Mutating a nanobody against a thioredoxin domain-containing protein

A tryptophan near the end of a helix marks the site on this target, a thioredoxin domain-containing protein from Pseudomonadota. Beside it lie a phenylalanine and a strand rich in charged residues. The binder was a nanobody of 117 residues, numbered sequentially along the chain rather than by an antibody scheme.

Target sequence: MKIATTLKEIEQHINENPFALLLIKAPNCGVCTAVAQQLEALLPTYPTLSAMQANIADIPEMASYFHALTAPVVLIFYEQKEVERFARFVPLQELKVRLDFWQNLHA

Starting nanobody: QVQLQESGGGLVQPGGSLRLSCAASGSIISDYRVGWYRQAPGKQREPVAISPSEDLSFYAEPVKGRFTISRDNAQNKVYLQMNSLKPEDTAVYYCWLFDKSTSVESWGQGTQVTVSS

Modelled complex:
Amino acid sequence: MKIATTLKEIEQHINENPFALLLIKAPNCGVCTAVAQQLEALLPTYPTLSAMQANIADIPEMASYFHALTAPVVLIFYEQKEVERFARFVPLQELKVRLDFWQNLHA
Amino acid sequence: QVQLQESGGGLVQPGGSLRLSCAASGSIISDYRVGWYRQAPGKQREPVAISPSEDLSFYAEPVKGRFTISRDNAQNKVYLQMNSLKPEDTAVYYCWLFDKSTSVESWGQGTQVTVSS
């Protein structure tokens, strides 16, 4: 999963990929680490999904830009629009249901 | 529980048009994601058009530019306008609602669309 260090990288990722995911992390966040590992394990199931992660410490403007008030936040974009949002507690089964939904539309 | 009733299916020649309608009861569609799926014989049910909110619509590649999903919140209905129909569009079409808060799906009984000369 690619790591973004600028907001511009995130914007390019969303704009260039019809099916995109962004994981917003914070420093010293065990839940963020666990969610990142779960996402890495899921990505091979979703070959058309382009995933990126970023830490709020590296890109503080993400908080206002995405209205990301907690960590972790998982955002899913389809055709450049935010279509899914999970914050604080990211239930893996629900995330899979949402990813399956959008992948089936793209297929 | 939401109940869904599709109508507007039928037999049409290639290049023709149909408008599918889905009447919802038991809930207000503005609170839901809405969509249309289809299932051709011997194939899995697949998404055709999805509207996660009133201002967003997404389409499967084979139908982009030909099909349009829309809502009528006042009549609590979902529509699928199907233009430039092709034989490969032949399927049973299902109305679909999704309650994001409960993750509960609701399906109609389906309406047959047949595109044949």

Nothing was measured: every structure was predicted, and every effect on binding was judged from a model's rating of the interface.

At the start, nanobody Phe58 in CDR2 lay against target Tyr78, Glu79, Lys81, Val83, Trp102 and Leu105. Nanobody Ile50 and Trp96 met target Phe101, while Arg33 in CDR1 formed a salt bridge with target Glu84 and a hydrogen bond to the backbone of Val83. This design served as the current lead. All mutations below were in the nanobody.

The first step, L56G/F58M, was computed to be unfavorable. In CDR2, Leu56 had rested on target Lys81 and Phe58 had spanned strand and helix. Glycine has no side chain and methionine no flat ring, so both contacts may have suffered, but the model could not place the variant with confidence.

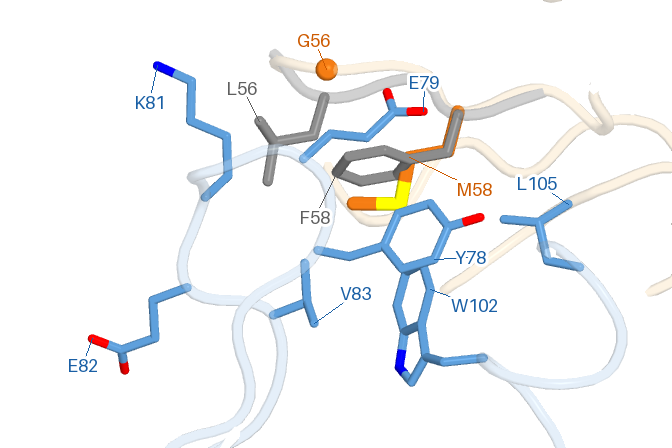
L56G/F58M laid onto the lead's pose near target Lys81 and Trp102, with old side chains gray, new ones orange and target residues blue, as in all close-ups. The close-ups each come from a single predicted structure, whose polar contacts are dashed; some don't hold up in repeat predictions, and the text doesn't count them.

F58Y/S103K made binding less likely, by the model, and gave no reliable pose. Tyrosine kept the ring but added a hydroxyl, which may be costly to bury. In CDR3, Ser103 had hydrogen-bonded to target Glu94; lysine suits that charge but is much longer. Either mutation could have been responsible.

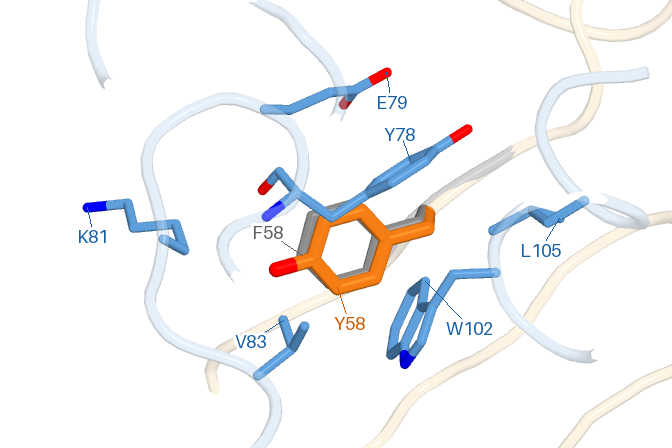
F58Y overlaid on the lead's pose, beside target Tyr78, Val83 and Trp102.

Next came L56D/F58R, also computed to be unfavorable. Aspartate might in principle pair with target Lys81, and arginine with Glu79, yet no dependable pose emerged. Charges were probably poor substitutes for the nonpolar packing of Leu56 and Phe58.

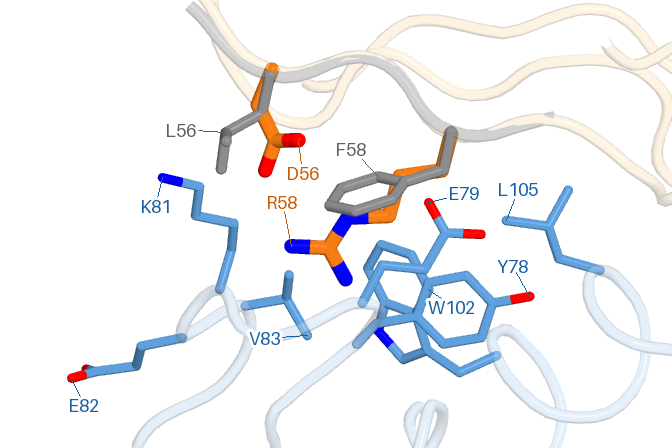
L56D/F58R superimposed on the lead's pose, with target Glu79, Lys81 and Trp102.

The model rated F58M/F98M less likely to bind and left its placement uncertain. Nanobody Phe98 in CDR3 had made no lasting contact, so suspicion fell on the loss of the ring at 58, although that mutation was not tested alone.

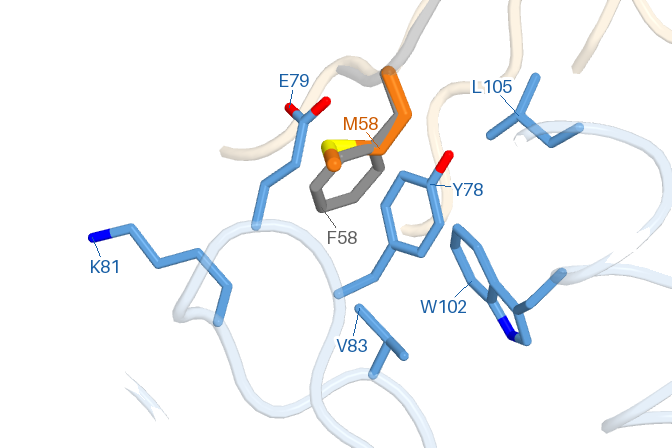
F58M set on the lead's pose, among target Tyr78, Val83, Trp102 and Leu105.

F98W/S103N was computed to be strongly favorable. The larger tryptophan reached target Val97 and Phe101, which the phenylalanine had not steadily touched. Asn103 kept the hydrogen bond to target Glu94 and also leaned on Val97. Covering this nonpolar stretch of helix plausibly outweighed the losses: nanobody Arg33, Pro47 and Ile50 let go of target Val83, Asn104 and Phe101, respectively. The variant became the current lead.

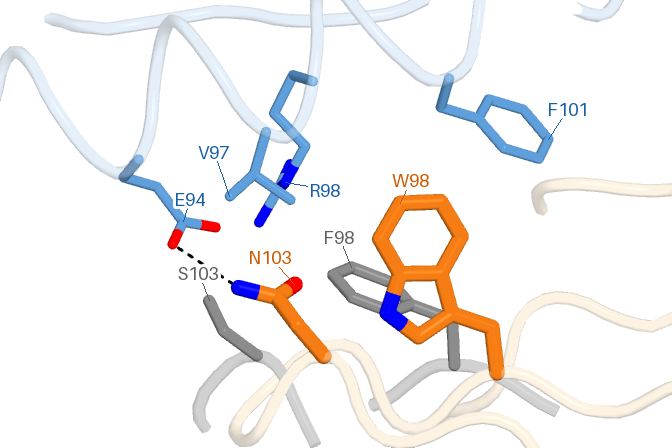
F98W/S103N facing target Glu94, Val97 and Phe101.

With R33W/L56F, the design was much less likely to bind, by the model. Tryptophan could not keep the salt bridge from Arg33 to target Glu84, and phenylalanine put a rigid ring where Leu56 had met target Lys81. Without a trustworthy pose, the two effects could not be separated.

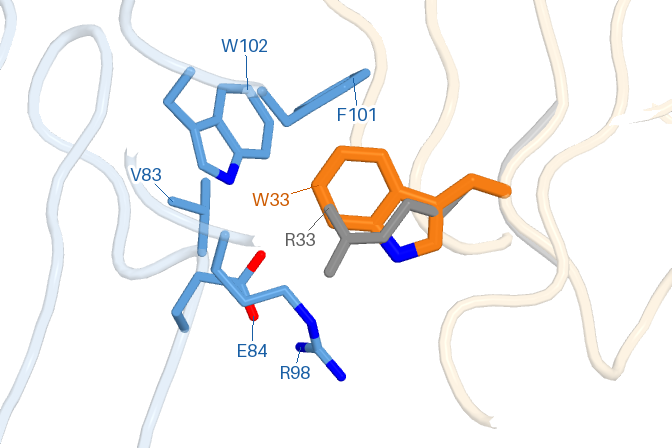
R33W placed on the lead's pose, near target Glu84, Arg98 and Trp102.

R33D/F58A/W98L was computed to be highly unfavorable, with no settled pose. Aspartate would set a negative charge near target Glu84, alanine would vacate most of the space Phe58 filled, and leucine offered less surface than tryptophan to target Val97 and Phe101.

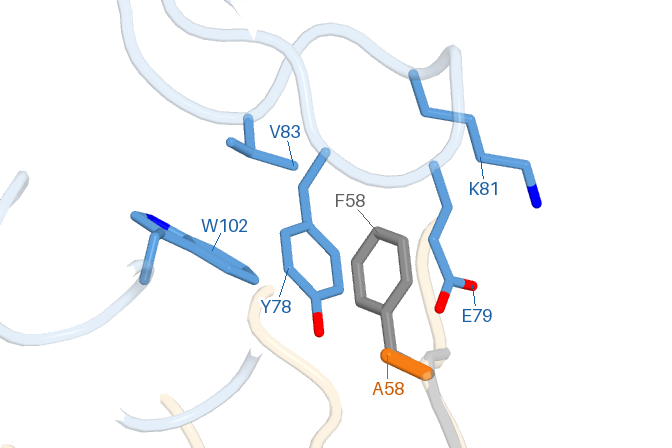
F58A laid onto the lead's pose, opposite target Tyr78, Val83 and Trp102.

The step P52V/W98L/T102N made binding more likely, by the model. Val52 in CDR2 packed on target Trp102, as proline had. Leu98 gave up target Val97 and Phe101 and only grazed Arg98, while nanobody position 102 made no steady contact before or after. Elsewhere, nanobody Arg33, Pro47 and Ile50 recovered the contacts lost with F98W/S103N, though Ile50 left target Leu105 and Trp96 left Phe101. The nanobody may have seated better overall, but no single mutation could be credited. All three were carried into the current lead.

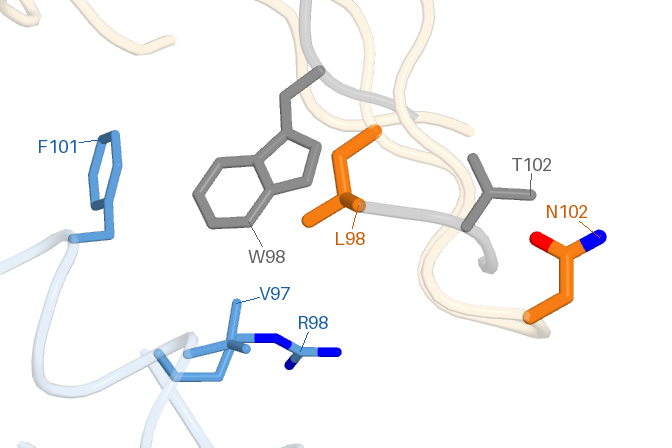
W98L/T102N with target Val97, Arg98 and Phe101.

R33Y/L98F/K100L was computed to be unfavorable. Tyr33 hydrogen-bonded to target Glu84 and Trp102 and packed on both and on Phe101. Phe98 reached target Val97 and Phe101, and Leu100 in CDR3 lay on Val97 and Arg98. However, the salt bridges from nanobody Arg33 and Lys100 to Glu84 disappeared, as did the bond to the Val83 backbone. The pose shifted, taking nanobody Ile50 off target Phe101 and Trp102 and Pro47 off Asn104. The new packing apparently did not repay these losses.

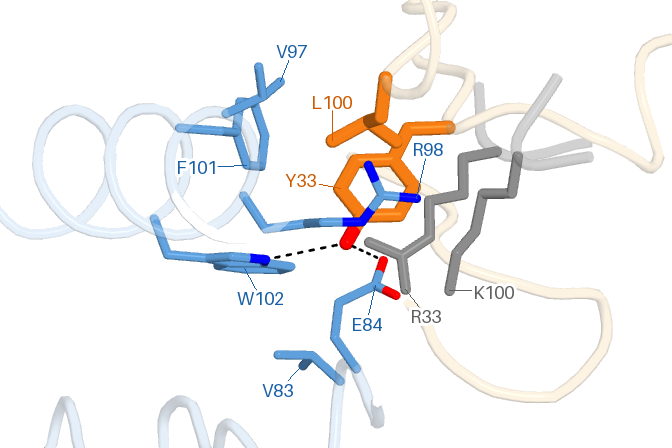
R33Y/K100L beside target Glu84, Val97, Arg98 and Trp102.

By the model, R33K/L56T left the design far less likely to bind. Lys33 preserved both of arginine's bonds, to target Val83 and Glu84, but sat near the like charge of target Arg98. The shorter Thr56 lost hold of target Lys81. Nanobody Lys100 also lost its salt bridge to Glu84 and Asn103 its hydrogen bond to Arg98, although Leu98 now packed on that arginine. These modest changes did not fully explain so large a drop.

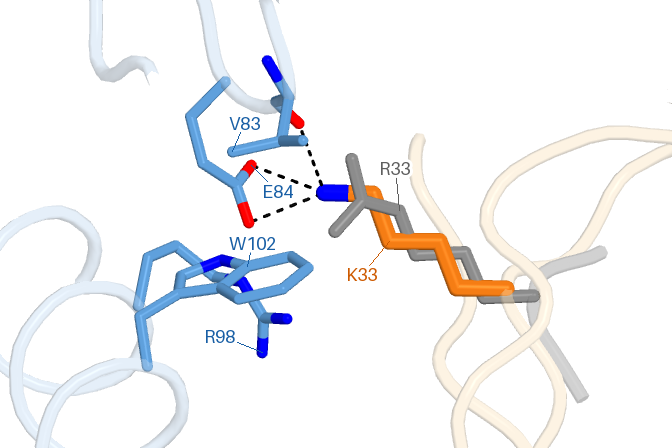
R33K next to target Val83, Glu84 and Arg98.

R33K/F58D was computed to be very unfavorable, and the model found no convincing pose. Lysine kept the charge at 33, but aspartate replaced the Phe58 ring with a small acid near target Glu79 and the nonpolar Val83 and Trp102, probably a poor match for all three.

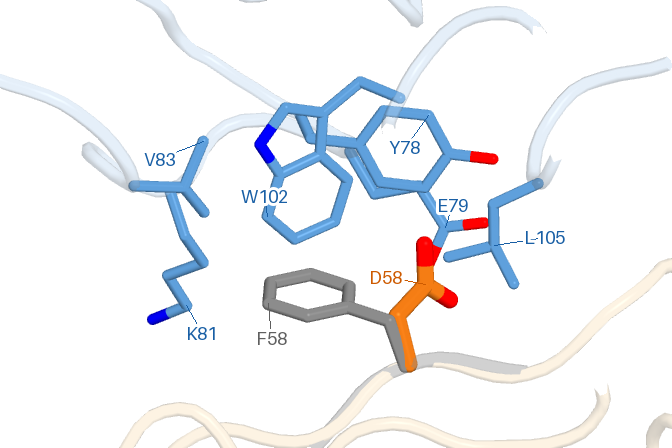
F58D overlaid on the lead's pose, near target Glu79, Val83 and Trp102.

For I50T/F58L, the predicted chance of binding fell sharply and the pose was unreliable. Threonine brought a hydroxyl to the CDR2 position where Ile50 had touched target Phe101 and Trp102. Leucine kept position 58 nonpolar but lacked the breadth of a ring.

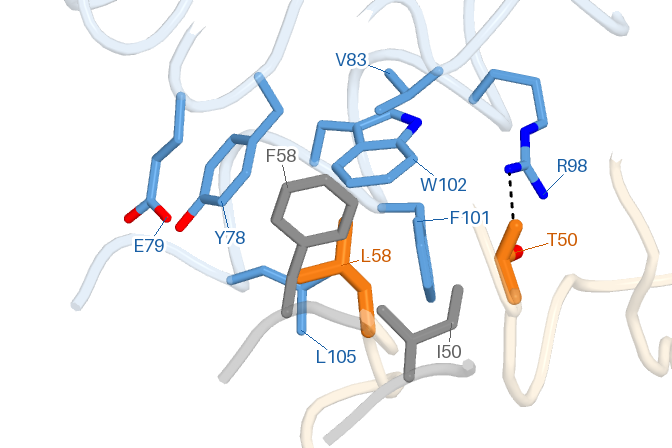
I50T/F58L with target Tyr78, Val83, Phe101 and Trp102.

L56V/F58K was likewise computed to be strongly unfavorable, with no firm placement. Valine shortened the reach toward target Lys81, and lysine put a positive charge near that same residue while removing the aromatic contact with target Tyr78 and Trp102.

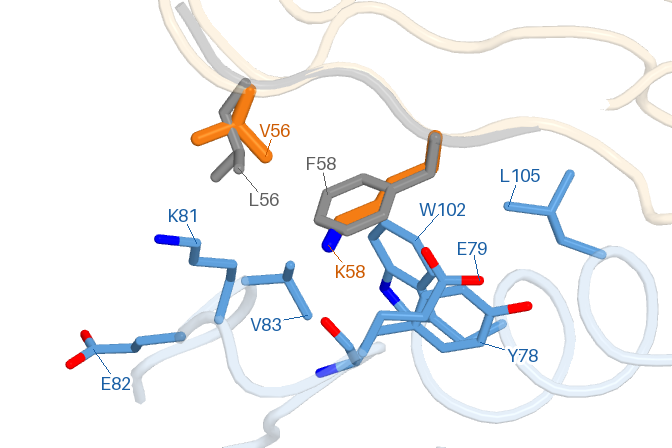
L56V/F58K superimposed on the lead's pose, beside target Tyr78, Lys81 and Trp102.

The pair I50R/L56E was much less likely to bind, by the model. Phe58 was intact, yet the pose was still doubtful. Arginine was probably too long and polar for the space Ile50 had occupied against target Phe101 and Trp102, and any attraction between Glu56 and target Lys81 did not rescue the design.

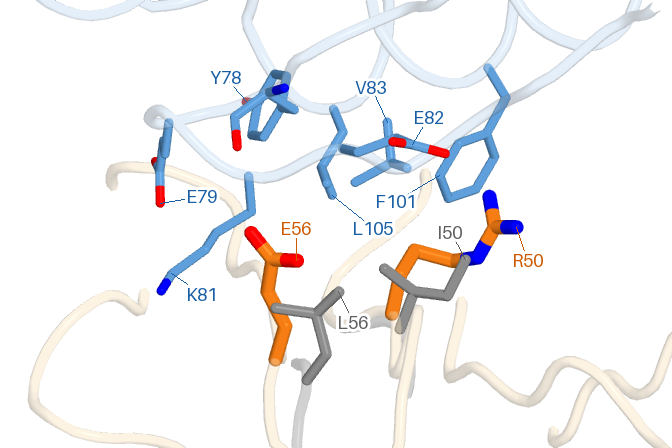
I50R/L56E set on the lead's pose, near target Lys81 and Phe101.

I50V/N103S was computed to be favorable. Valine, one carbon smaller than isoleucine, still packed on target Phe101 and Trp102, and nanobody Trp96 regained Phe101. Ser103 gave up the hydrogen bond to target Glu94 but kept the one to Arg98 and rested on Glu94 and Val97. Nanobody Lys100 lost its salt bridge to Glu84, but its charge moved away from target Arg98 and its backbone bonded to that residue. The smaller side chains may have let CDR3 settle against the helix. This became the current lead.

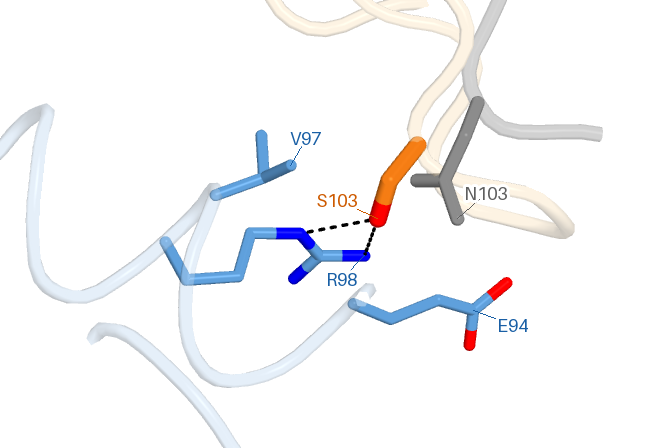
N103S alongside target Glu94, Val97 and Arg98.

W96F/L98F, both in CDR3, was computed to be markedly unfavorable. Phe96 still touched target Phe101, and Phe98 met that ring too, abandoning leucine's contact with target Arg98. Nanobody Ser103 lost both its packing on target Val97 and its hydrogen bond to Arg98, suggesting that the loop's fit along the helix had loosened.

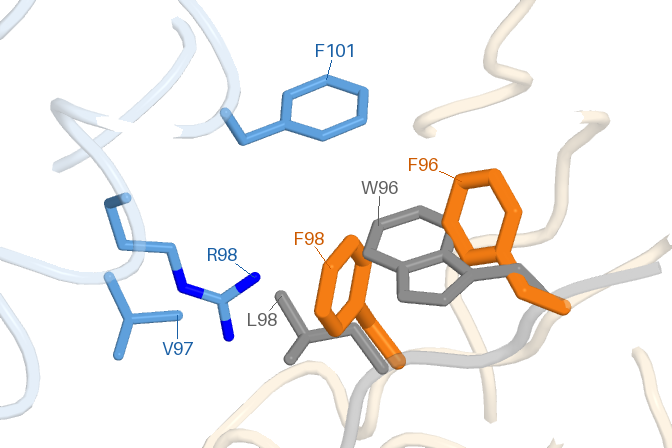
W96F/L98F near target Val97, Arg98 and Phe101.

The best design was therefore the one reached with I50V/N103S. It differed from the start by I50V/P52V/F98L/T102N, position 103 having returned to serine. Its interface was confidently predicted, and by the model it was far more likely to bind than the starting nanobody.

Final nanobody: QVQLQESGGGLVQPGGSLRLSCAASGSIISDYRVGWYRQAPGKQREPVAVSVSEDLSFYAEPVKGRFTISRDNAQNKVYLQMNSLKPEDTAVYYCWLLDKSNSVESWGQGTQVTVSS

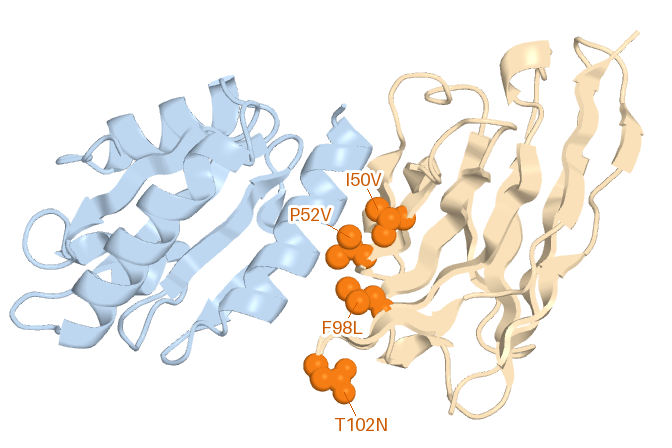
The whole final complex, with the target pale blue, the nanobody pale orange and side chains that differ from the start as orange spheres.

The predictions favored a nonpolar cover for target Phe101 and Trp102, supplied by compact side chains at nanobody positions 50 and 52, together with Trp96 and the framework residues Tyr37 and Pro47. They favored phenylalanine at 58, bridging strand and helix, and leucine at 56 against target Lys81. At the edges, they favored Arg33 bonded to target Val83 and Glu84, Lys64 paired with target Glu79, and Leu98, the Lys100 backbone and a small polar residue at 103 around target Arg98.

The changes to avoid, on these predictions, were polar or charged residues at 50 and replacements of Arg33, Leu56 or Phe58. Every such variant fared worse, though each carried more than one mutation. Extra aromatic contact with target Phe101 was no guarantee of gain, and seemed unhelpful when it cost the polar contacts on either side.